The starting design was a nanobody of 113 residues, set against the C2 domain of 1-phosphatidylinositol 4,5-bisphosphate phosphodiesterase epsilon-1 from Caenorhabditis elegans. It lay across the target's strands and neighbouring loops, touching them with its CDRs and part of its framework. All structures and binding effects reported here were computed, not measured.

Target sequence: LLYNKFLPLSKDIAGHSALLLNLTIISGQHVYPNTHYASLYVEIEVIGIHNDCVREKSKVVQRNSVNPIWNHTTQLRIACVDLAFLRIAVCDSGQNGRVVAHRVVPVKCIRPGFRHLPLRTPTNLPI

Starting nanobody: DVQLQASGGGSVQAGGSLRLSCVASQNISSFYVMGWYRQVPGSQRERVALIVKGKSDEAGSVEGRFTISRDNAKNSIYLQMNNLKPEDSAVYYCRALGEFEYWGQGTQVTVSS

Modelled complex:
């Protein structure tokens, strides 16, 4: 199995009740082990208190499931960091957005800088 | 590997009640978030209710008619749905978020007027 990686960039903003997370989903590596030509996008979701829940999608990278580059940057305002979780999913546009790999992390565990994020298949198997 | 089994759906007349159950194959205290979503054909899944670290939160679209709860001893969450309306008809899915995301298979709720 090939290892999937993201290199997100995040930045904390000082404040007592809110975190402003600058997140860049740069690229994937070997995110879809059974094909090289899927057209993939990334779904970014924050789950937490009602006002923190958001979901957005990156652009679709056409016909590259080996090393797609999205360079998708978003700013996520999170009012209650202790209850917030970040879900990153790689989705196949050609299969109606089917999730091919995903990971969930607590927002409070995200550190600034370049990071690799291991993903798993929907059956929870490492890739 | 985590499995979620949703049940408790069925047909009911408007104004009626149903209780949905979702049983997990592992200890649910290990999940960060559990909740219920619903979907009608042609639409995206809609958040209905969540439990985040023991705190419940309901979507405004259900107007306080639904209550989510959990029972750690039975590895289950529930959705108590009261005063059901025809617009509540949908497939209801339970969701668990730990290090990864898991979905149940769904249970159909049909509310007739």
């Amino acid at each position: 199995l090939l290892y999937n990686k993201f290199l997100p960039l995040s930045k904390d903003i000082a404040g007592h009740s809110a975190l402003l997370l600058n997140l860049t989903i740069i690229s994937g590596q070997h995110v879809y082990p059974n094909t090289h030509y899927a057209s993939l996008y990334v779904e970014i979701e924050v789950i937490g208190i009602h006002n923190d829940c958001v979901r957005e999608k990156s652009k679709v990278v056409q016909r590259n499931s080996v090393n797609p580059i999205w360079n998708h940057t978003t700013q996520l305002r999170i009012a209650c960091v202790d209850l917030a979780f970040l879900r990153i999913a790689v989705c196949d546009s050609g299969q109606n957005g089917r999730v091919v790999a995903h990971r969930v992390v607590p927002v409070k565990c995200i550190r600034p800088g370049f990071r690799h994020l291991p993903l798993r298949t929907p059956t929870n198997l490492p890739i | 590997d985590v499995q979620l089994q949703a049940s408790g759906g069925g047909s009911v007349q408007a104004g009626g009640s149903l209780r949905l159950s979702c049983v997990a194959s592992q200890n649910i205290s290990s999940f960060y978030v559990m909740g219920w979503y619903r979907q009608v054909p042609g639409s995206q899944r809609e958040r209905v209710a969540l439990i985040v670290k023991g705190k419940s939160d309901e979507a405004g679209s259900v107007e306080g008619r639904f209550t989510i709860s959990r029972d750690n001893a039975k590895n289950s969450i529930y959705l108590q749905m009261n005063n059901l309306k025809p617009e509540d008809s949908a497939v209801y899915y339970c969701r668990a978020l730990g290090e990864f995301e898991y979905w149940g298979q769904g249970t159909q709720v049909t509310v007739s007027s």

Residues are numbered sequentially along each chain, not by an antibody scheme. The nanobody's CDR1 rested on target I47, F85 and P106, and its CDR2 met target H50, D82 and L83. CDR3 ran over target E45, I47, R87, the H102 to V104 stretch and R120, while the framework reached target H50, C53 and R55. Each variant was built on the running best, initially this design, and compared with it.

The first variant combined Y32D in CDR1 with L97F in CDR3, and the predicted effect on affinity was detrimental. Y32 had packed against target F85 and P106, whereas the short, charged aspartate reached only F85. F97 kept the leucine's contact with target I47 and added V104. Losing an aromatic ring on a nonpolar patch may have been costly, but the replacements were not separated.

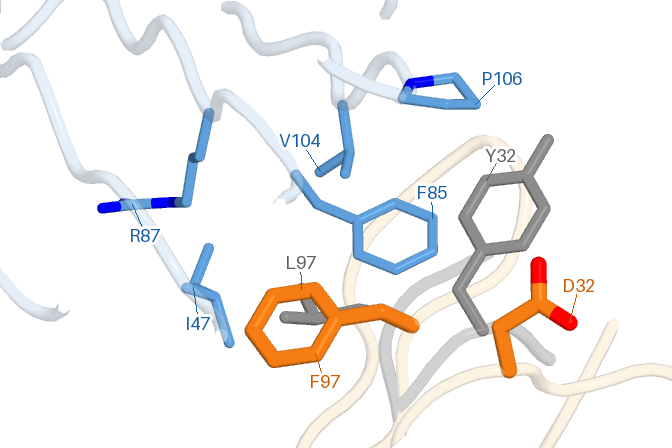
Y32D and L97F near target I47, F85, V104 and P106, with old side chains in gray, new ones in orange and target residues in blue. Each close-up shows one of several predicted models, with close polar atoms joined by dashes; the discussion ignores those that don't recur across predictions.

The R95F variant, altered in CDR3, was predicted to bind far less tightly than the running best. R95 had formed a salt bridge with target E45, despite lying near the like charge of target R87. Phenylalanine cannot pair with a carboxylate, and no reliable binding arrangement emerged, suggesting that the bridge helped position the nanobody.

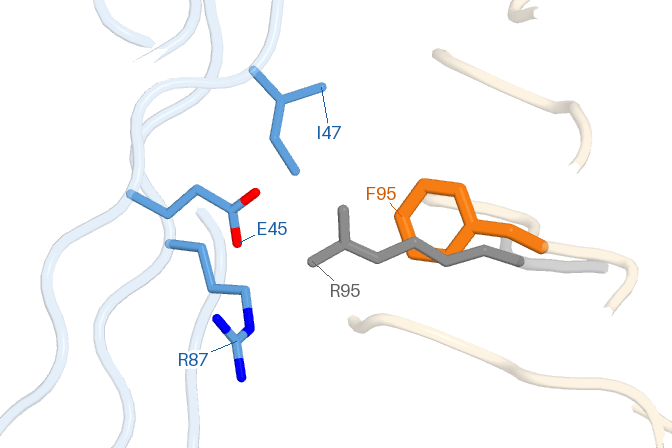
R95F with target E45, I47 and R87.

With L97F and G98H together in CDR3, the modelled association seemed to deteriorate. F97 again touched target I47 and V104. G98 had grazed target V104, but the histidine made no lasting contact. The added phenylalanine packing had now twice failed to yield a net gain, though never on its own.

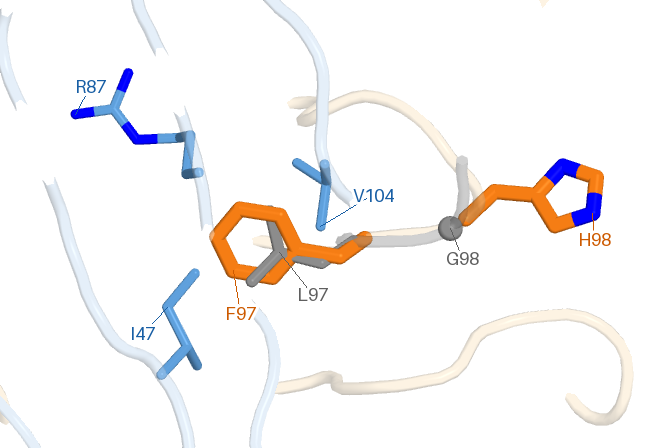
L97F and G98H with target I47, R87 and V104.

For Y32W with R95G, the expected effect on affinity was strongly detrimental. Tryptophan enlarged the ring that had rested on target F85 and P106, while glycine removed the side chain bridging to target E45. The complex could not be placed with confidence. Loss of the arginine may have sufficed, so little could be concluded about tryptophan.

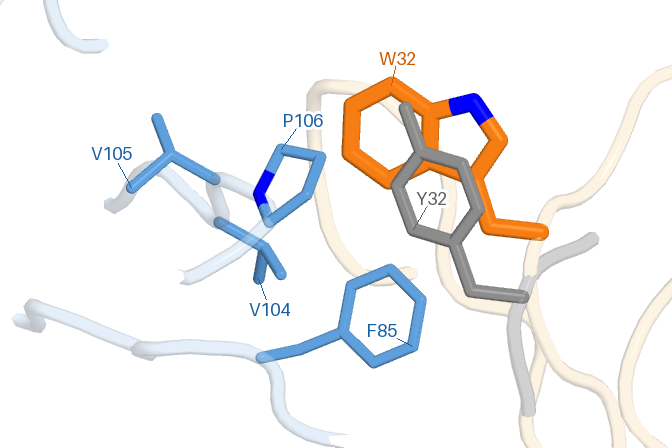
Y32W with target F85, V104, V105 and P106.

The CDR2 variant L50Q was computed to bind less tightly than the running best. L50 had only brushed target I47, G48 and C53, and glutamine formed a hydrogen bond to the G48 backbone. That bond may not have repaid the cost of drawing a polar amide out of water into largely nonpolar surroundings.

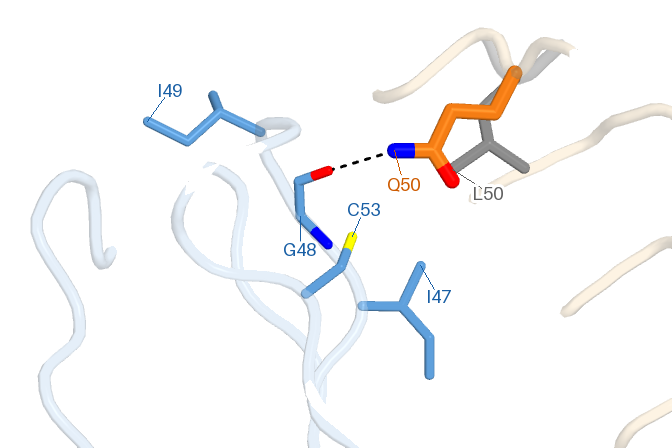
L50Q with target I47, G48, I49 and C53.

With L97S, the predicted association deteriorated sharply. The leucine had packed against target I47, and the serine variant had no dependable pose. A small hydroxyl-bearing side chain probably could not supply the hydrophobic cover that this part of the target favored.

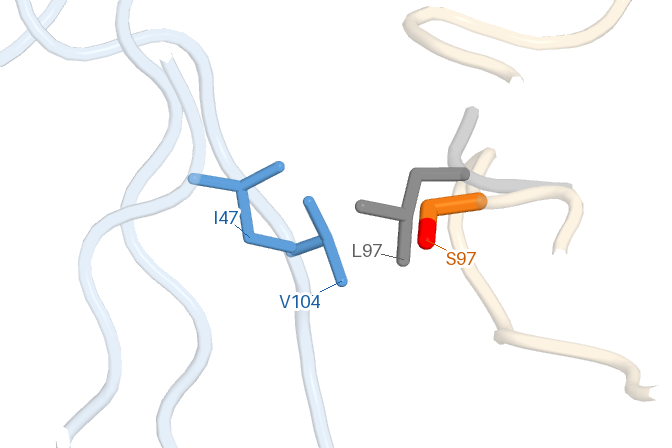
L97S with target I47 and V104.

The next variant joined V52I and E58Y in CDR2 with G98R in CDR3, and the predicted effect on affinity was beneficial. I52 kept the valine's packing on target L83 and extended it to G48. Y58 lightly touched target H50, where the glutamate had made no persistent contact, and R98 grazed target V104 as the glycine had. Elsewhere, nanobody D57 gained packing on target I49, and nanobody E101 gained a backbone hydrogen bond to target H102. Fuller hydrophobic packing at position 52 was a plausible contributor, but was not isolated. All three replacements were carried forward.

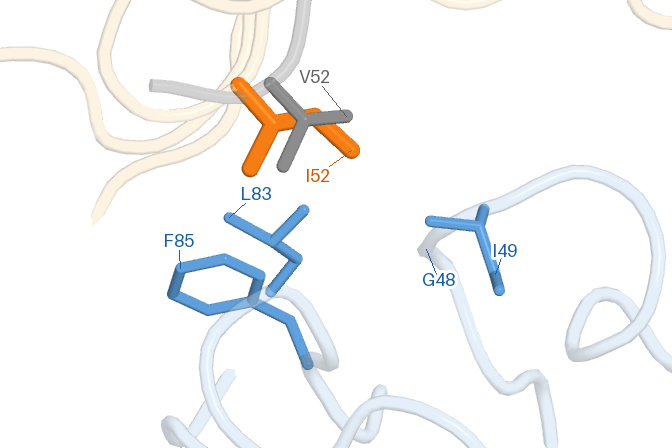
V52I with target G48, I49, L83 and F85.

The variant carrying L50W and I52T was predicted to bind much less tightly than the new running best. W50 packed on target G48, which the leucine had only skimmed, but T52 lost the isoleucine's hold on target G48 and L83. Nanobody K53 also lost its packing on L83 and its hydrogen bond to the target D82 backbone. New contacts, from nanobody K55 to target L83 and from nanobody Y102 to target N124, did not make up the difference. Either the bulky tryptophan or the polar threonine could have unsettled CDR2.

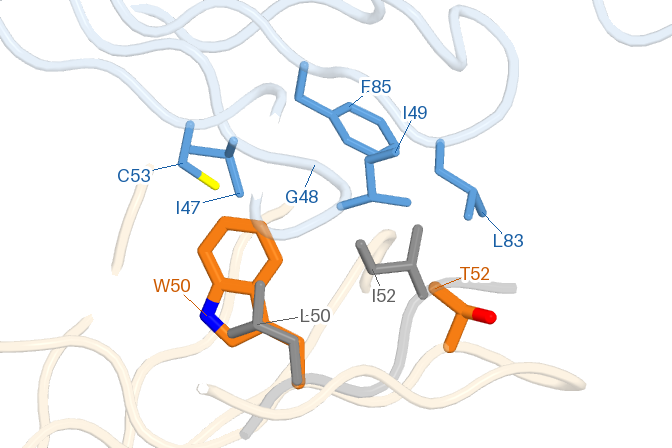
L50W and I52T with target I47, G48, I49, C53, L83 and F85.

With E101Y in CDR3, the computed association weakened greatly. Although close to the like charge of target E45, E101 had formed a salt bridge with target R87, packed on R87 and H102, and bonded to H102 through its backbone. The tyrosine variant gave no trustworthy pose, probably because a large neutral ring could not replace the charge pair.

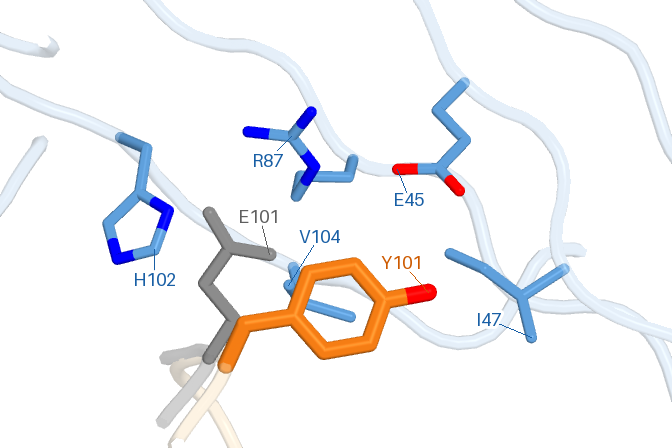
E101Y with target E45, I47, R87, H102 and V104.

For V33I in CDR1 with A59M in CDR2, the expected effect on affinity was detrimental. I33 packed on target I47 and F85 just as valine had, and M59 remained as marginal to target H50 as alanine. Framework R47 of the nanobody moved its hydrogen bond from target H50 to the G48 backbone, and nanobody E101 lost its backbone bond to target H102. The larger side chains found no new partners and may have shifted the fit.

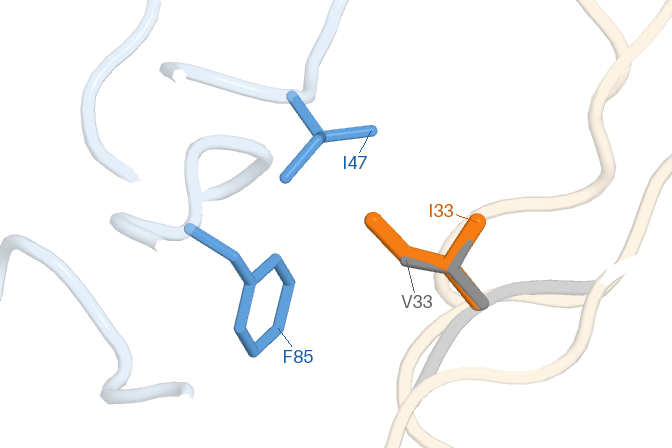
V33I with target I47 and F85.

The variant with D57E in CDR2 and E101H in CDR3 was modelled as binding less tightly than the running best. E57 retained the packing on target I49 and the hydrogen bond to the H50 backbone, but no longer packed on H50. H101 still lay against target R87 and H102, without the salt bridge or the backbone bond. This was consistent with a preference for an acid facing R87, although D57E may have shared the cost.

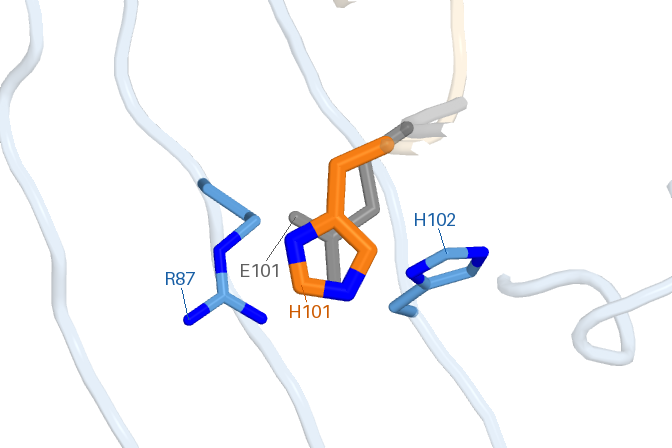
E101H with target R87 and H102.

With R98D, the predicted association seemed to hold. Both side chains made only glancing contact with target V104, and in the variant nanobody E99 packed and formed a salt bridge with target R103. Tolerance of a charge reversal suggested that this side chain contributed little at the interface. The running best kept R98.

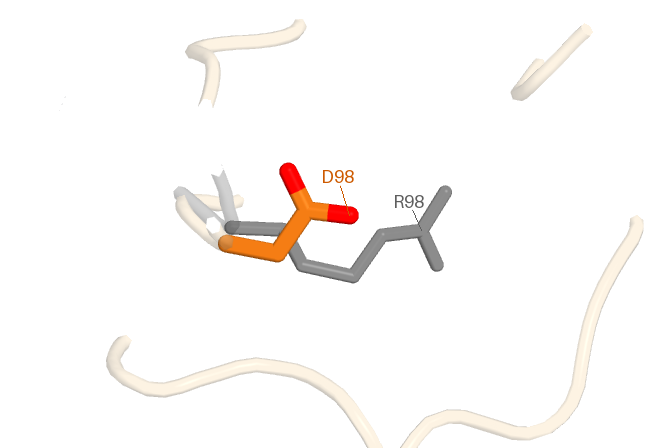
R98D, with no target residue near enough to be drawn.

For D57Y with L97G, the computed effect on affinity was severely detrimental. D57 had packed on target I49 and H50 and bonded to the H50 backbone, while L97 had covered target I47. The variant had no convincing placement on the target. Removing the leucine could have explained this, as with L97S, so the tyrosine's share remained unknown.

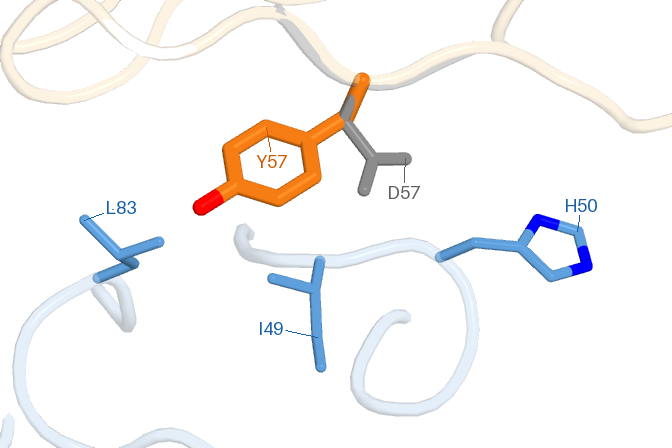
D57Y, laid onto the earlier design's pose, with target I49, H50 and L83.

The CDR3 variant F100I was predicted to bind far more tightly than the running best. F100 had packed on target H102, R103 and R120. Isoleucine kept H102 and R120 and exchanged R103 for N124. The compact, branched side chain apparently fitted between the target's strand and its R120 to N124 loop better than a flat ring did. The gain came despite the loss of nanobody E101's backbone bond to target H102, and F100I was carried forward.

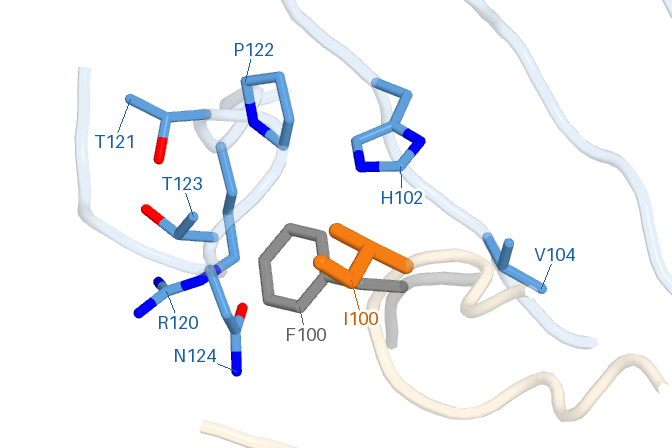
F100I with target H102, V104 and R120 to N124.

With R95A, the modelled association deteriorated markedly. Alanine lost the salt bridge to target E45 and made no stable contact of its own. Nanobody V33 also came away from target I47, and nanobody E101 from target H102. Since a small replacement fared badly, as the bulky R95F had, the likeliest cause was the missing arginine and its charge pair.

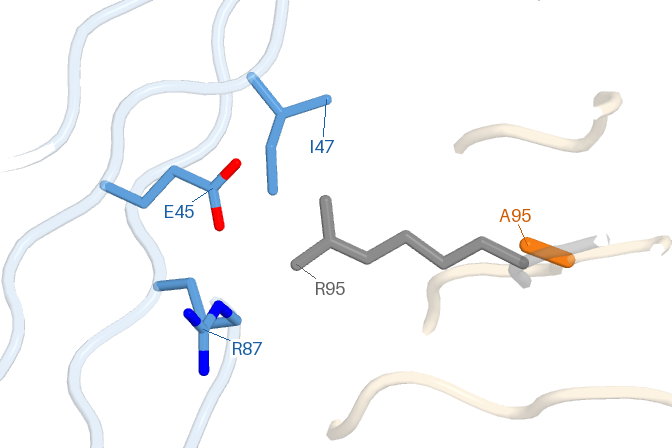
R95A with target E45, I47 and R87.

For K53R in CDR2 with Y102W in CDR3, the predicted effect on affinity was beneficial. Like the lysine, R53 bonded to the target D82 backbone, packed on L83 and sat near the positive K108. W102 packed on target N124, replacing the tyrosine's hydrogen bond to it. Nanobody D1 and E99 gained packing on target T123 and R120, respectively, while nanobody V33, D57 and E101 lost theirs on target I47, H50 and H102. Broader cover of the R120 to N124 loop may have accounted for the gain, but neither replacement was tested alone. Both were carried forward.

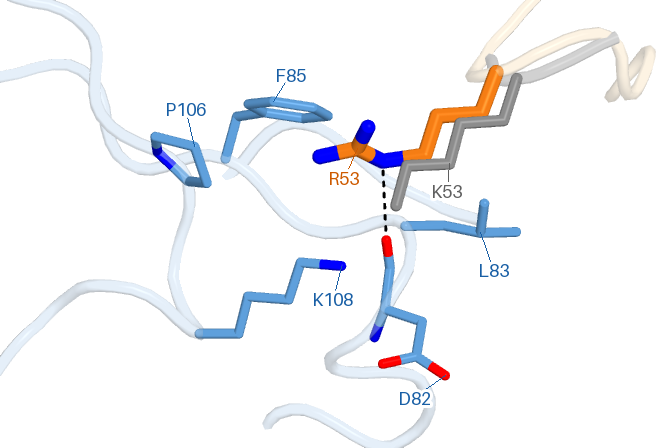
K53R with target D82, L83, F85, P106 and K108.

The I100Y variant was expected to bind far less tightly than the running best. Tyrosine kept the packing on target H102 and R120 but lost N124. Nanobody W102 also left N124, and nanobody L97 lost a contact with target V104, although nanobody E101 regained its backbone bond to target H102. As with phenylalanine, a ring at position 100 seemed to keep CDR3 from settling against the loop.

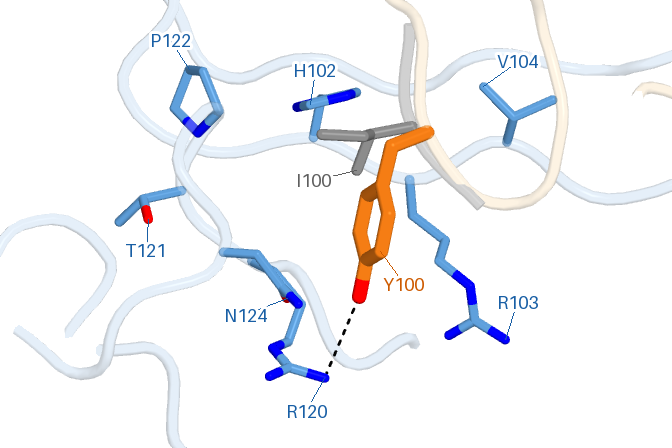
I100Y with target H102, R103, V104, R120, T121, P122 and N124.

The best design overall carried V52I, K53R, E58Y, G98R, F100I and Y102W. It was predicted to bind far better than the starting design, and its interface was modelled with confidence.

Final nanobody: DVQLQASGGGSVQAGGSLRLSCVASQNISSFYVMGWYRQVPGSQRERVALIIRGKSDYAGSVEGRFTISRDNAKNSIYLQMNNLKPEDSAVYYCRALREIEWWGQGTQVTVSS

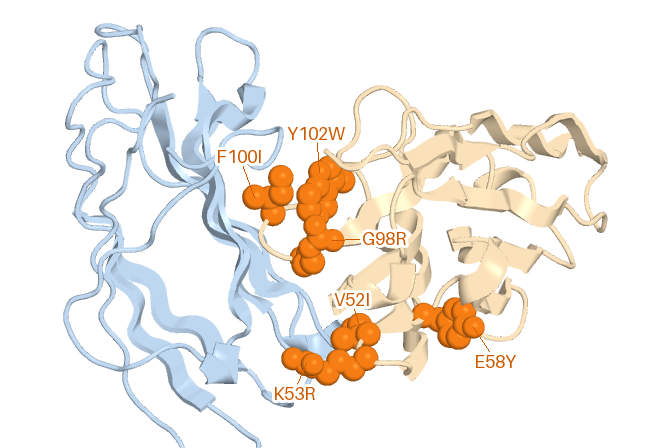
The whole final complex, with the target in pale blue, the nanobody in pale orange and side chains that differ from the start as orange spheres.

Taken together, the predictions favored a binder with complementary charges at the centre of the interface: arginine at position 95 for target E45, and glutamate at 101 for target R87. They also favored leucine at 97 on target I47 and V104, and isoleucine at 100 against target H102, R120 and N124. Support was less direct, coming from combined replacements, for tyrosine at 32 on target F85 and P106, isoleucine at 52 on target G48 and L83, arginine at 53 beside target D82, aspartate at 57 beside target H50, and tryptophan at 102 on target N124. Position 98 accepted either charge. The predictions argued against removing either central charge, shrinking position 97 to a small or polar residue, placing a ring at 100, or exchanging the leucine at 50 for a polar amide, even when that added a hydrogen bond.